# Substitutions in a nanobody against a secreted protein

Target, a secreted protein: MTEDGVPGVGVAVHDSGSGRVGLVASHRSPHVLLRPLDGGREWEADPGHLRPLSRAEFLSAQLAEVNARSRHPRPC

Starting nanobody, numbered sequentially along the chain: EVQLVESGGGLVQAGESLRLSCAASGSISGVLASGWYRQPPGKQREGVAAIDPDGSTAYAESVKGRFAISKANAKNTVYLQMNSLRPEDTAVYYCKVLSKYPAYWGQGTQVTVSS

Modelled complex:
């Protein structure tokens, strides 16, 4: 129901597939390449799983992303 | 390469104020957000405050009303005004700048608040 459903390069998004927030680094049809906010390794995401963040959400994710990175490596 | 240098840390008594500065050694293109983080003794690093290019801010609940983040874009500098300091604010404080690519981190500055 979204227009094209693919956020532009440089847009901060939530990826429901991974549960992570990232920046759109490039479009790599049929996927999108995302970069972590803390500057780690990029990952491929399904464009249908991406939701652009508002500015307020982005700032909150910036603070929480540091904490989430600390916890995230543990789920395995 | 660009380096972030924190300054303004030190030893203060509870109730006093400090102002931290984070200066970039050069221009950083494509800044998306800047922030301050801290690592208390024996604890994980936690977010303290963040600011975006439009001037919008966010704060950890434990510092709201006491700390204020600001920036001077022309100086490539981010500030953290810390008022009403408590012993619980004792930590190494780190500056972070997120650009379109890697985040930049400072080396940290020690803030110690004695009673």
């Amino acid at each position: 129901m979204t227009e094209d459903g693919v956020p532009g390069v440089g847009v901060a998004v939530h990826d429901s597939g991974s549960g992570r927030v990232g920046l759109v680094a490039s479009h790599r049809s049929p996927h999108v390449l995302l970069r972590p906010l803390d500057g780690g390794r990029e990952w491929e995401a399904d464009p249908g799983h991406l939701r652009p963040l508002s500015r307020a959400e982005f700032l909150s994710a910036q603070l929480a992303e540091v904490n989430a990175r600390s916890r995230h490596p543990r789920p395995c | 390469e660009v380096q972030l240098v924190e300054s303004g840390g030190g030893l203060v008594q509870a109730g006093e104020s400090l102002r931290l500065s984070c200066a970039a050694s050069g221009s950083i293109s494509g800044v998306l957000a800047s922030g301050w983080y801290r690592q208390p003794p024996g604890k994980q690093r936690e977010g303290v405050a963040a600011i975006d290019p439009d001037g919008s801010t966010a704060y950890a609940e434990s510092v709201k009303g006491r700390f204020a983040i600001s920036k001077a874009n022309a100086k490539n500098t981010v500030y953290l005004q810390m008022n009403s300091l408590r012993p619980e604010d004792t930590a190494v404080y780190y500056c972070k700048v997120l650009s379109k690519y890697p985040a930049y981190w400072g080396q940290g500055t020690q803030v110690t608040v004695s009673s």

All structures and binding effects here are computed, not measured.

## Step 1: A58V and Y59M

In the binder's CDR2, A58 packs against target L59, and Y59 grazes target L63. Applied together, A58V and Y59M yield a tighter predicted binder and are kept. V58 reaches both helix leucines, while M59 stays peripheral. Fuller hydrophobic packing may explain the gain, though neither substitution is tested alone.

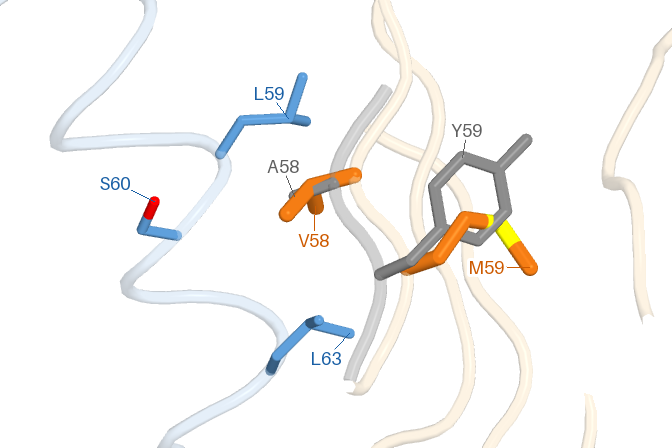
A58V and Y59M near target L59, S60 and L63, with old side chains gray, new ones orange and target residues blue. Each close-up shows one of several predicted models, with close polar atoms joined by dashes; a bond that most other predictions lack is treated as absent in the text.

## Step 2: D54Y

Binder D54 forms a salt bridge with target R55. Compared with the best design so far, D54Y is predicted to enhance affinity and is carried forward. The tyrosine packs against R55, and binder D52 now supplies a salt bridge, so the arginine plausibly gains cover while retaining a charged partner.

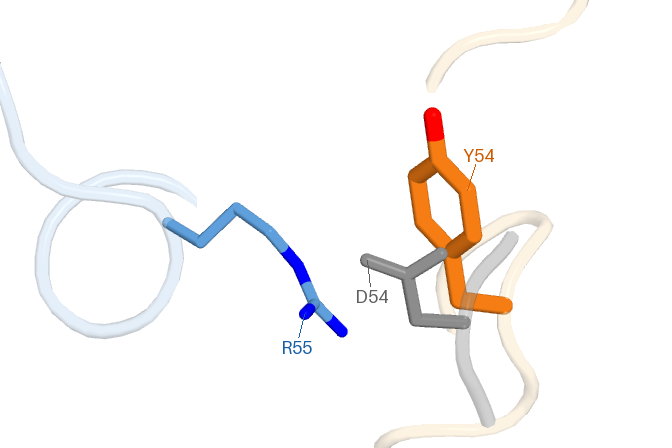
D54Y beside target R55.

## Step 3: D52N and S56E

Binder D52 pairs with target R55, and binder S56 hydrogen-bonds to it. The D52N/S56E variant is expected to bind about as strongly and is not adopted. N52 rests on target L59 while E56 takes over the salt bridge, suggesting that the negative charge can move.

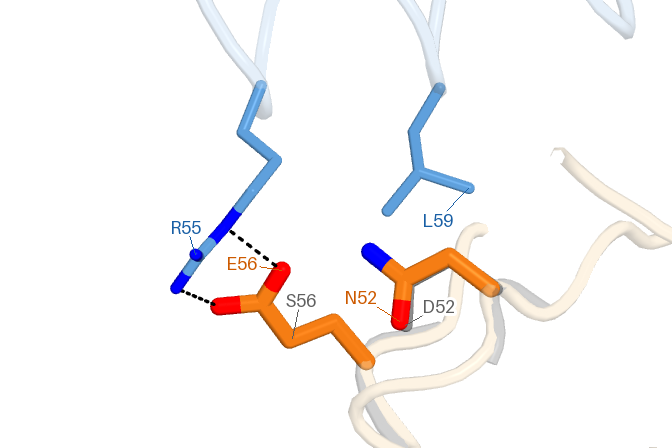
D52N and S56E with target R55 and L59.

## Step 4: L98I

In CDR3, binder L98 contacts target L23, L37 and F58. The computed outcome of L98I is a less stable complex, so leucine stays. Isoleucine misses F58, probably because branching closer to the backbone fits this hydrophobic patch less well.

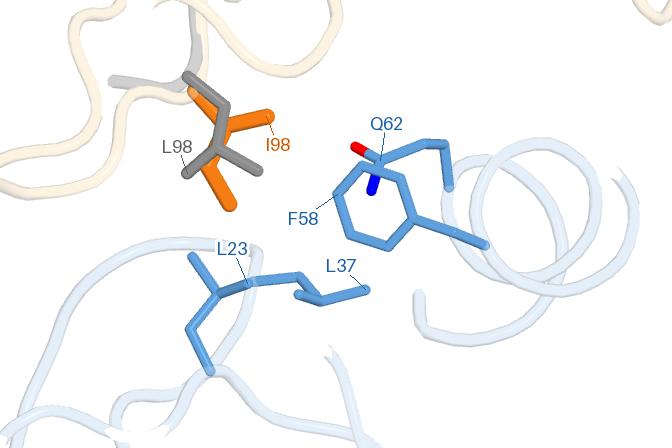
L98I among target L23, L37, F58 and Q62.

## Step 5: V58L

Binder V58 lies against target L59 and L63. Given V58L, the model expects diminished binding, and valine remains. Leucine additionally touches target S60, but binder A50 loses contact with target Q62. The longer side chain may nudge the nanobody away from the helix.

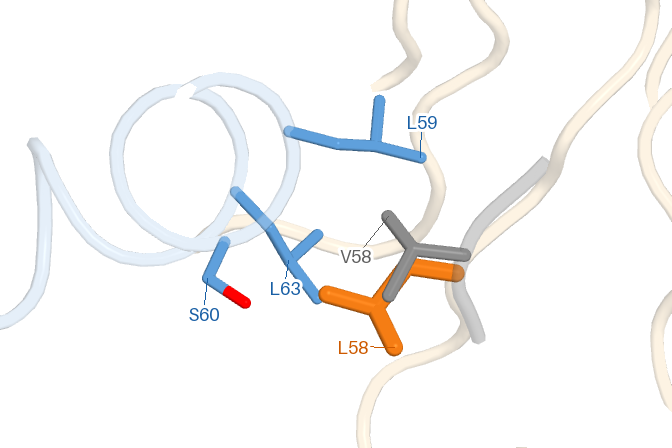
V58L against target L59, S60 and L63.

## Step 6: S56A and V58A

Binder S56 hydrogen-bonds to target R55, and V58 spans the two helix leucines. S56A with V58A yields a looser predicted binder and is discarded. The hydrogen bond and the packing on target L63 disappear, as does binder Y54's contact with R55. Either shortened side chain could be responsible.

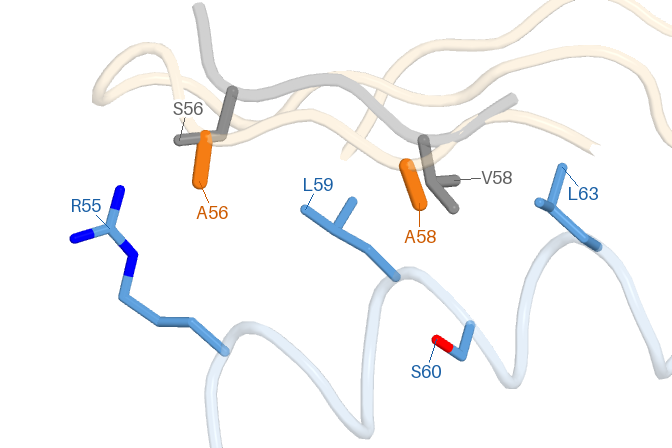
S56A and V58A with target R55, L59, S60 and L63.

## Step 7: L98I and Y101N

Binder L98 covers the hydrophobic patch, and the backbone of binder Y101 hydrogen-bonds to target R35. L98I with Y101N is predicted to reduce affinity and is dropped. I98 retains only target L37, and N101 merely brushes R35. Because L98I is unfavorable alone, the asparagine's share is unclear.

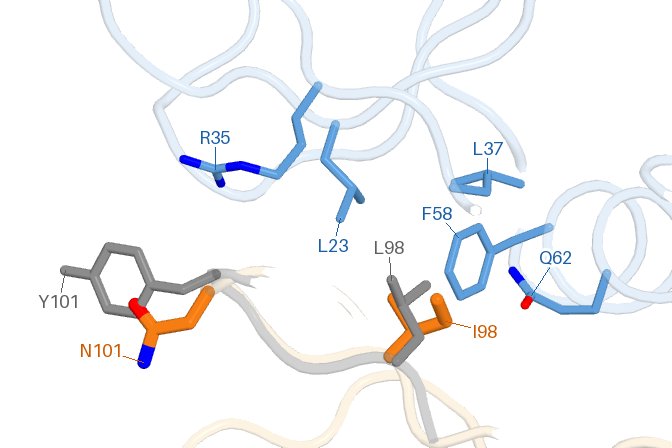
L98I and Y101N with target L23, R35, L37, F58 and Q62.

## Step 8: K96M and Y101E

Binder K96 hydrogen-bonds to target Q62 and the target L37 backbone; binder Y101 bonds to target R35. The K96M/Y101E variant is expected to bind less strongly and is set aside. E101 keeps the backbone bond, but methionine cannot replace the lysine's amino group, which is the likelier cost.

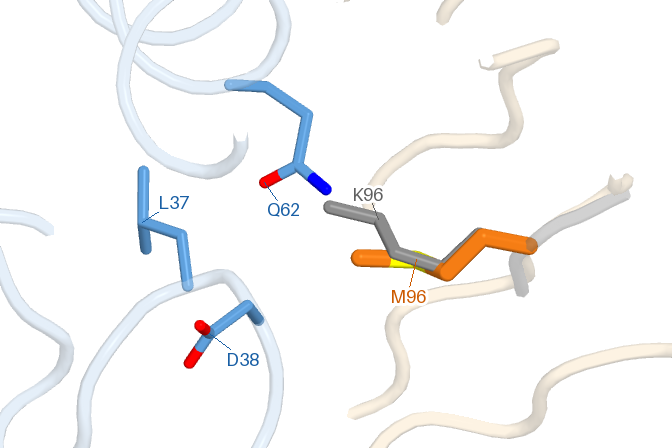
K96M near target L37, D38 and Q62.

## Step 9: S56T and S99A

Binder S56 bonds to target R55, while binder S99 skims target L23 and R35. S56T with S99A destabilizes the modelled complex and is not kept. T56 trades the hydrogen bond for packing on target A56 and L59, and A99 makes no steady contact. Binder K96 also loses its bond to target L37, suggesting a wider shift.

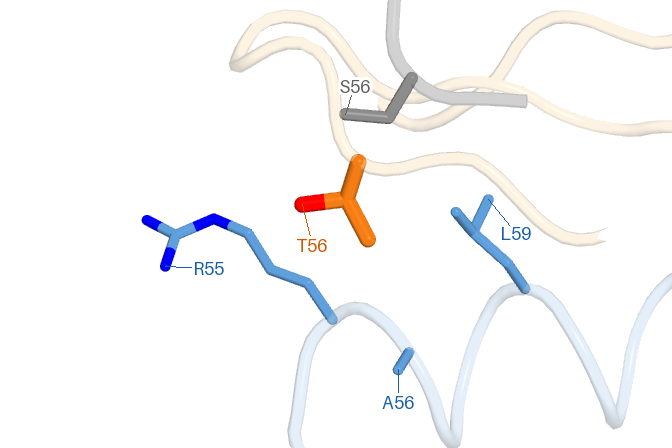
S56T beside target R55, A56 and L59.

## Step 10: I51G and T57I

Binder I51 and T57 only graze target L59. Given I51G and T57I, the model expects weaker binding, so both are reverted. Contacts are essentially unchanged and do not explain the result; glycine might loosen the support for CDR2.

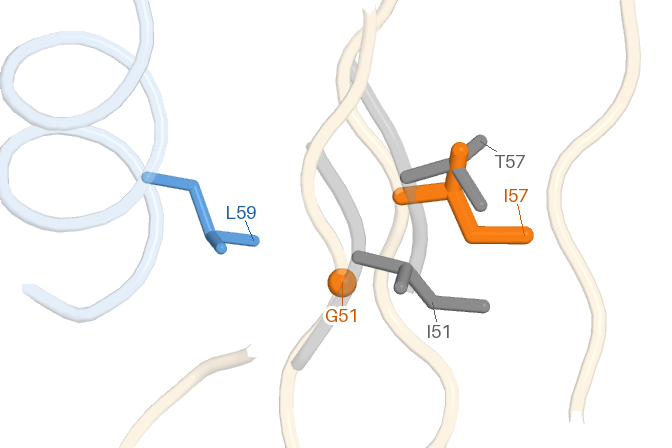
I51G and T57I near target L59.

## Step 11: Y54R and A103P

Binder Y54 covers target R55, and binder A103 lightly touches target L37, D38 and G39. Y54R with A103P yields an equivalent predicted binder and is not adopted. R54 still packs on R55 despite their like charges. P103 settles on D38 and G39, while binder Y101 loses its bond to target R35. Gains and losses may cancel.

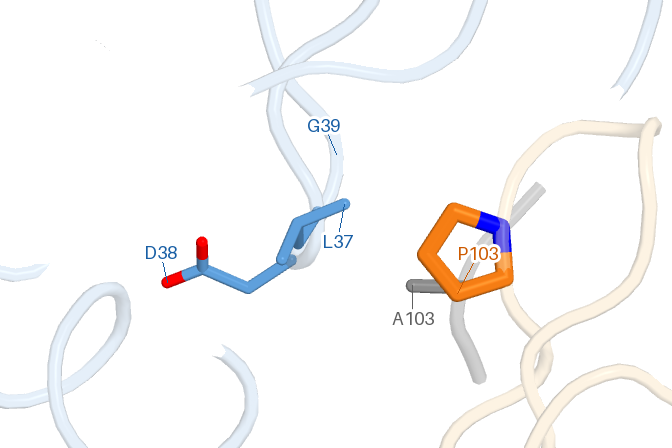
A103P beside target L37, D38 and G39.

## Step 12: S56F and A103M

Binder S56 bonds to target R55, and A103 sits at the edge of the target's L37–G39 loop. S56F with A103M is predicted to lower affinity and is discarded. F56 packs on target R55, A56 and L59, and M103 on D38 and G39. However, binder A33 and A50 leave target Q62, and binder L98 leaves L37. Added bulk seems to displace central contacts.

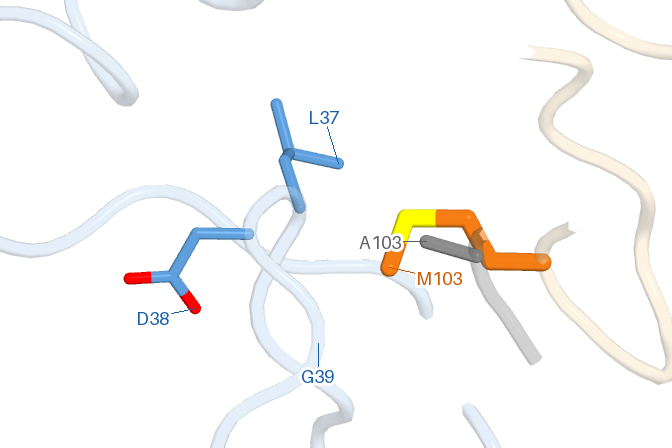
A103M beside target L37, D38 and G39.

## Step 13: K96F and Y101F

Binder K96 links target L37 and Q62, and Y101 bonds to target R35. The K96F/Y101F variant is expected to bind far less strongly and is rejected. The model cannot place it reliably, so its contacts are unknown. Replacing a hydrogen-bond donor at 96 with a bulky ring is a plausible cause.

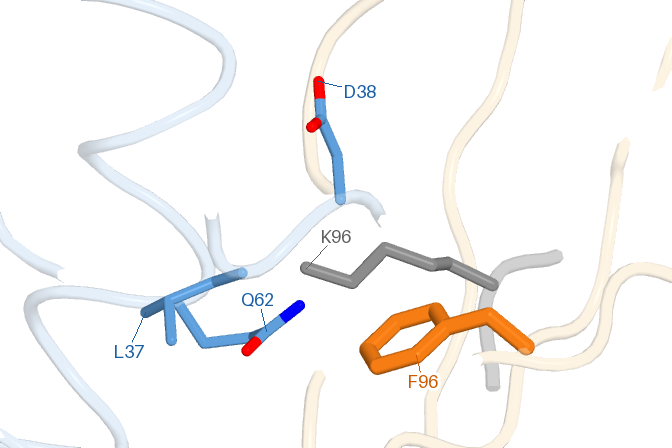
K96F near target L37, D38 and Q62.

## Step 14: Y54D and V58G

Binder Y54 packs on target R55, and V58 on target L59 and L63. The computed outcome of Y54D with V58G is a much less stable complex, and neither is kept. Both new residues scarcely reach the helix, and binder W105 loses its hold on target D38. Removing both packing groups probably lets the nanobody slip.

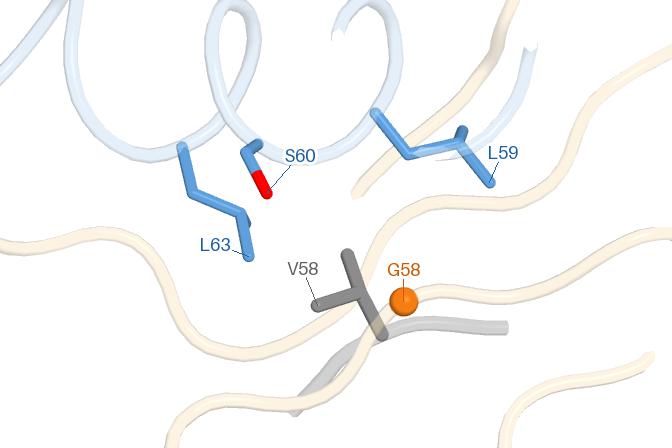
V58G opposite target L59, S60 and L63.

## Step 15: D52G and Y54L

Binder D52 and Y54 engage target R55 through charge and packing, respectively. Given D52G and Y54L, the model expects greatly diminished binding, and the pair is dropped. No dependable binding geometry emerges. Unlike in step 3, no replacement acid is supplied, which may matter.

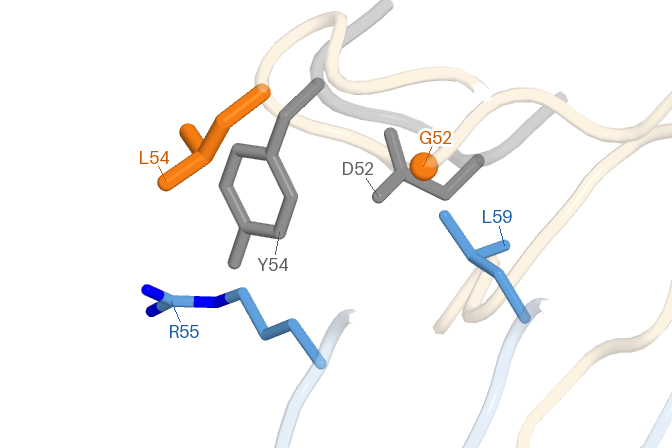
D52G and Y54L with target R55 and L59.

## Step 16: M59A and P102R

Binder M59 grazes target L63, and binder P102 has no steady contact. M59A with P102R yields a tighter predicted binder and becomes the best design so far. A59 remains peripheral, and R102 only brushes target R35. These contacts do not explain the gain, though removing proline could relax CDR3.

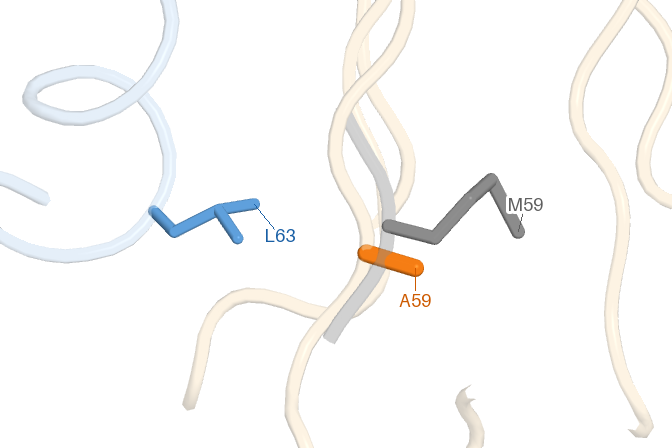
M59A near target L63.

## Step 17: Y54I

Binder Y54 rests against target R55. Y54I is predicted to preserve affinity, and tyrosine is retained. Isoleucine also packs on the arginine, suggesting that nonpolar contact matters more here than an aromatic ring.

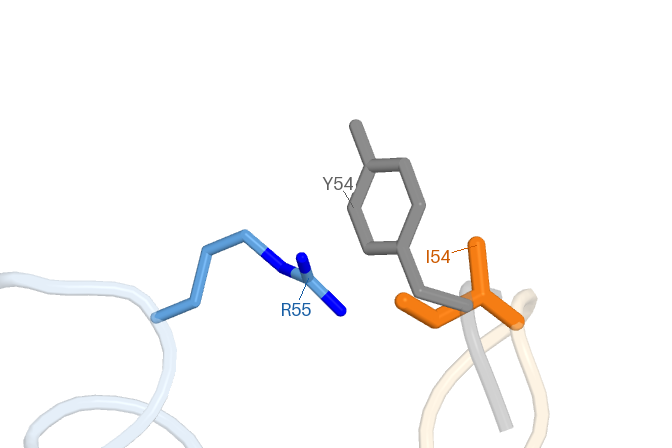
Y54I beside target R55.

## Step 18: D52W and Y54S

Binder D52 pairs with target R55 and touches target L59, while Y54 covers R55. The D52W/Y54S variant is expected to bind much less strongly and is discarded. Its position on the target is uncertain. The arginine presumably loses both its charged partner and its cover, and tryptophan may crowd the helix.

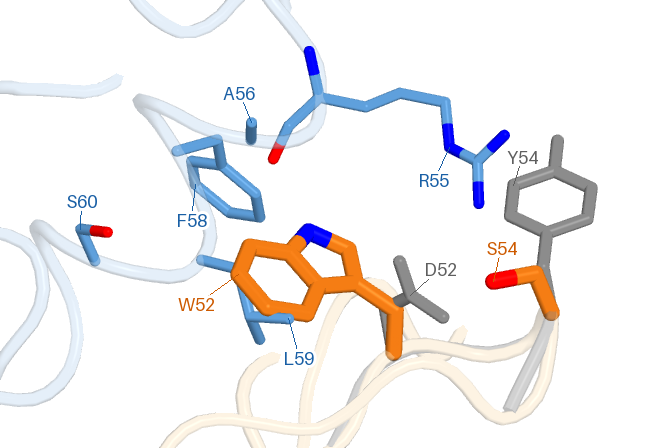
D52W and Y54S, laid onto the earlier design's pose, with target R55, A56, F58, L59 and S60.

## Step 19: S29P and S56E

Binder S29, in CDR1, makes no steady contact, and S56 now only skims target R55 and L59. S29P with S56E leaves the modelled complex about as stable and is not adopted. Neither residue gains a contact, which likely explains the indifference.

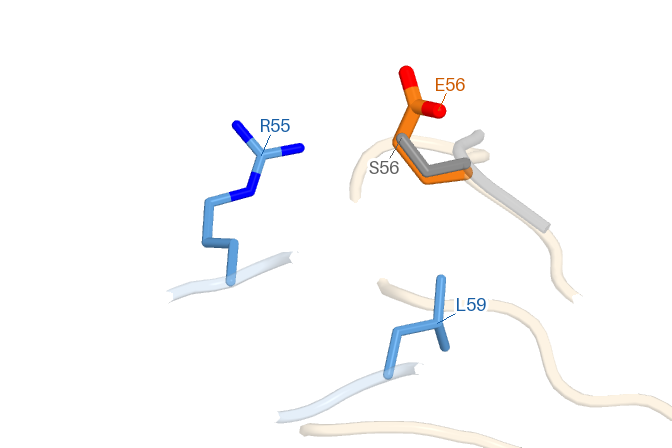
S56E near target R55 and L59.

## The resulting design

The best design overall comes from step 16 and carries D54Y, A58V, Y59A and P102R. It is predicted to bind far better than the starting nanobody, with moderate confidence in the interface.

Final sequence: EVQLVESGGGLVQAGESLRLSCAASGSISGVLASGWYRQPPGKQREGVAAIDPYGSTVAAESVKGRFAISKANAKNTVYLQMNSLRPEDTAVYYCKVLSKYRAYWGQGTQVTVSS

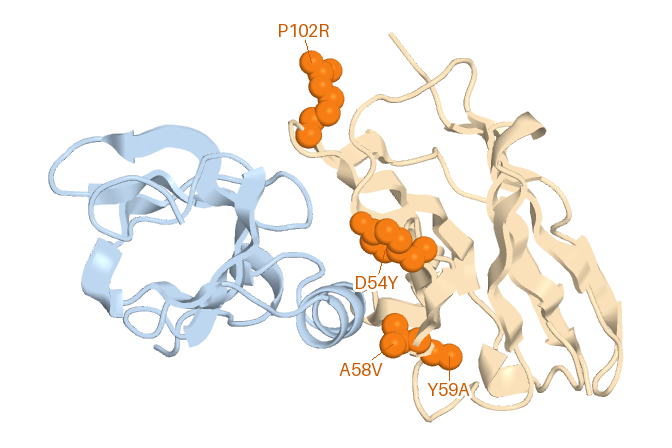
The final complex, with the target pale blue, the binder pale orange and side chains that differ from the start as orange spheres.

## What the target wants

Along the target helix, the predictions favor meeting R55 with a nearby acid, binder D52, and a packing side chain such as tyrosine or isoleucine at binder position 54. Target L59 and L63 suit valine at binder position 58: leucine fares worse, as do variants containing alanine or glycine.

The patch of target L23, L37 and F58 favors leucine over isoleucine at binder position 98. Beside it, the predictions favor keeping binder K96 as a hydrogen-bond donor to target L37 and Q62. Binder L32, Y37, Y101 and W105 also hold the modelled interface, at target F58, Q62, R35 and D38 respectively, though only Y101 is varied.

The predictions argue against nonpolar residues at binder position 96, leaving target R55 without an acid, and adding bulk at binder positions 56 and 103 together. These cautions come from paired substitutions, so individual contributions remain uncertain.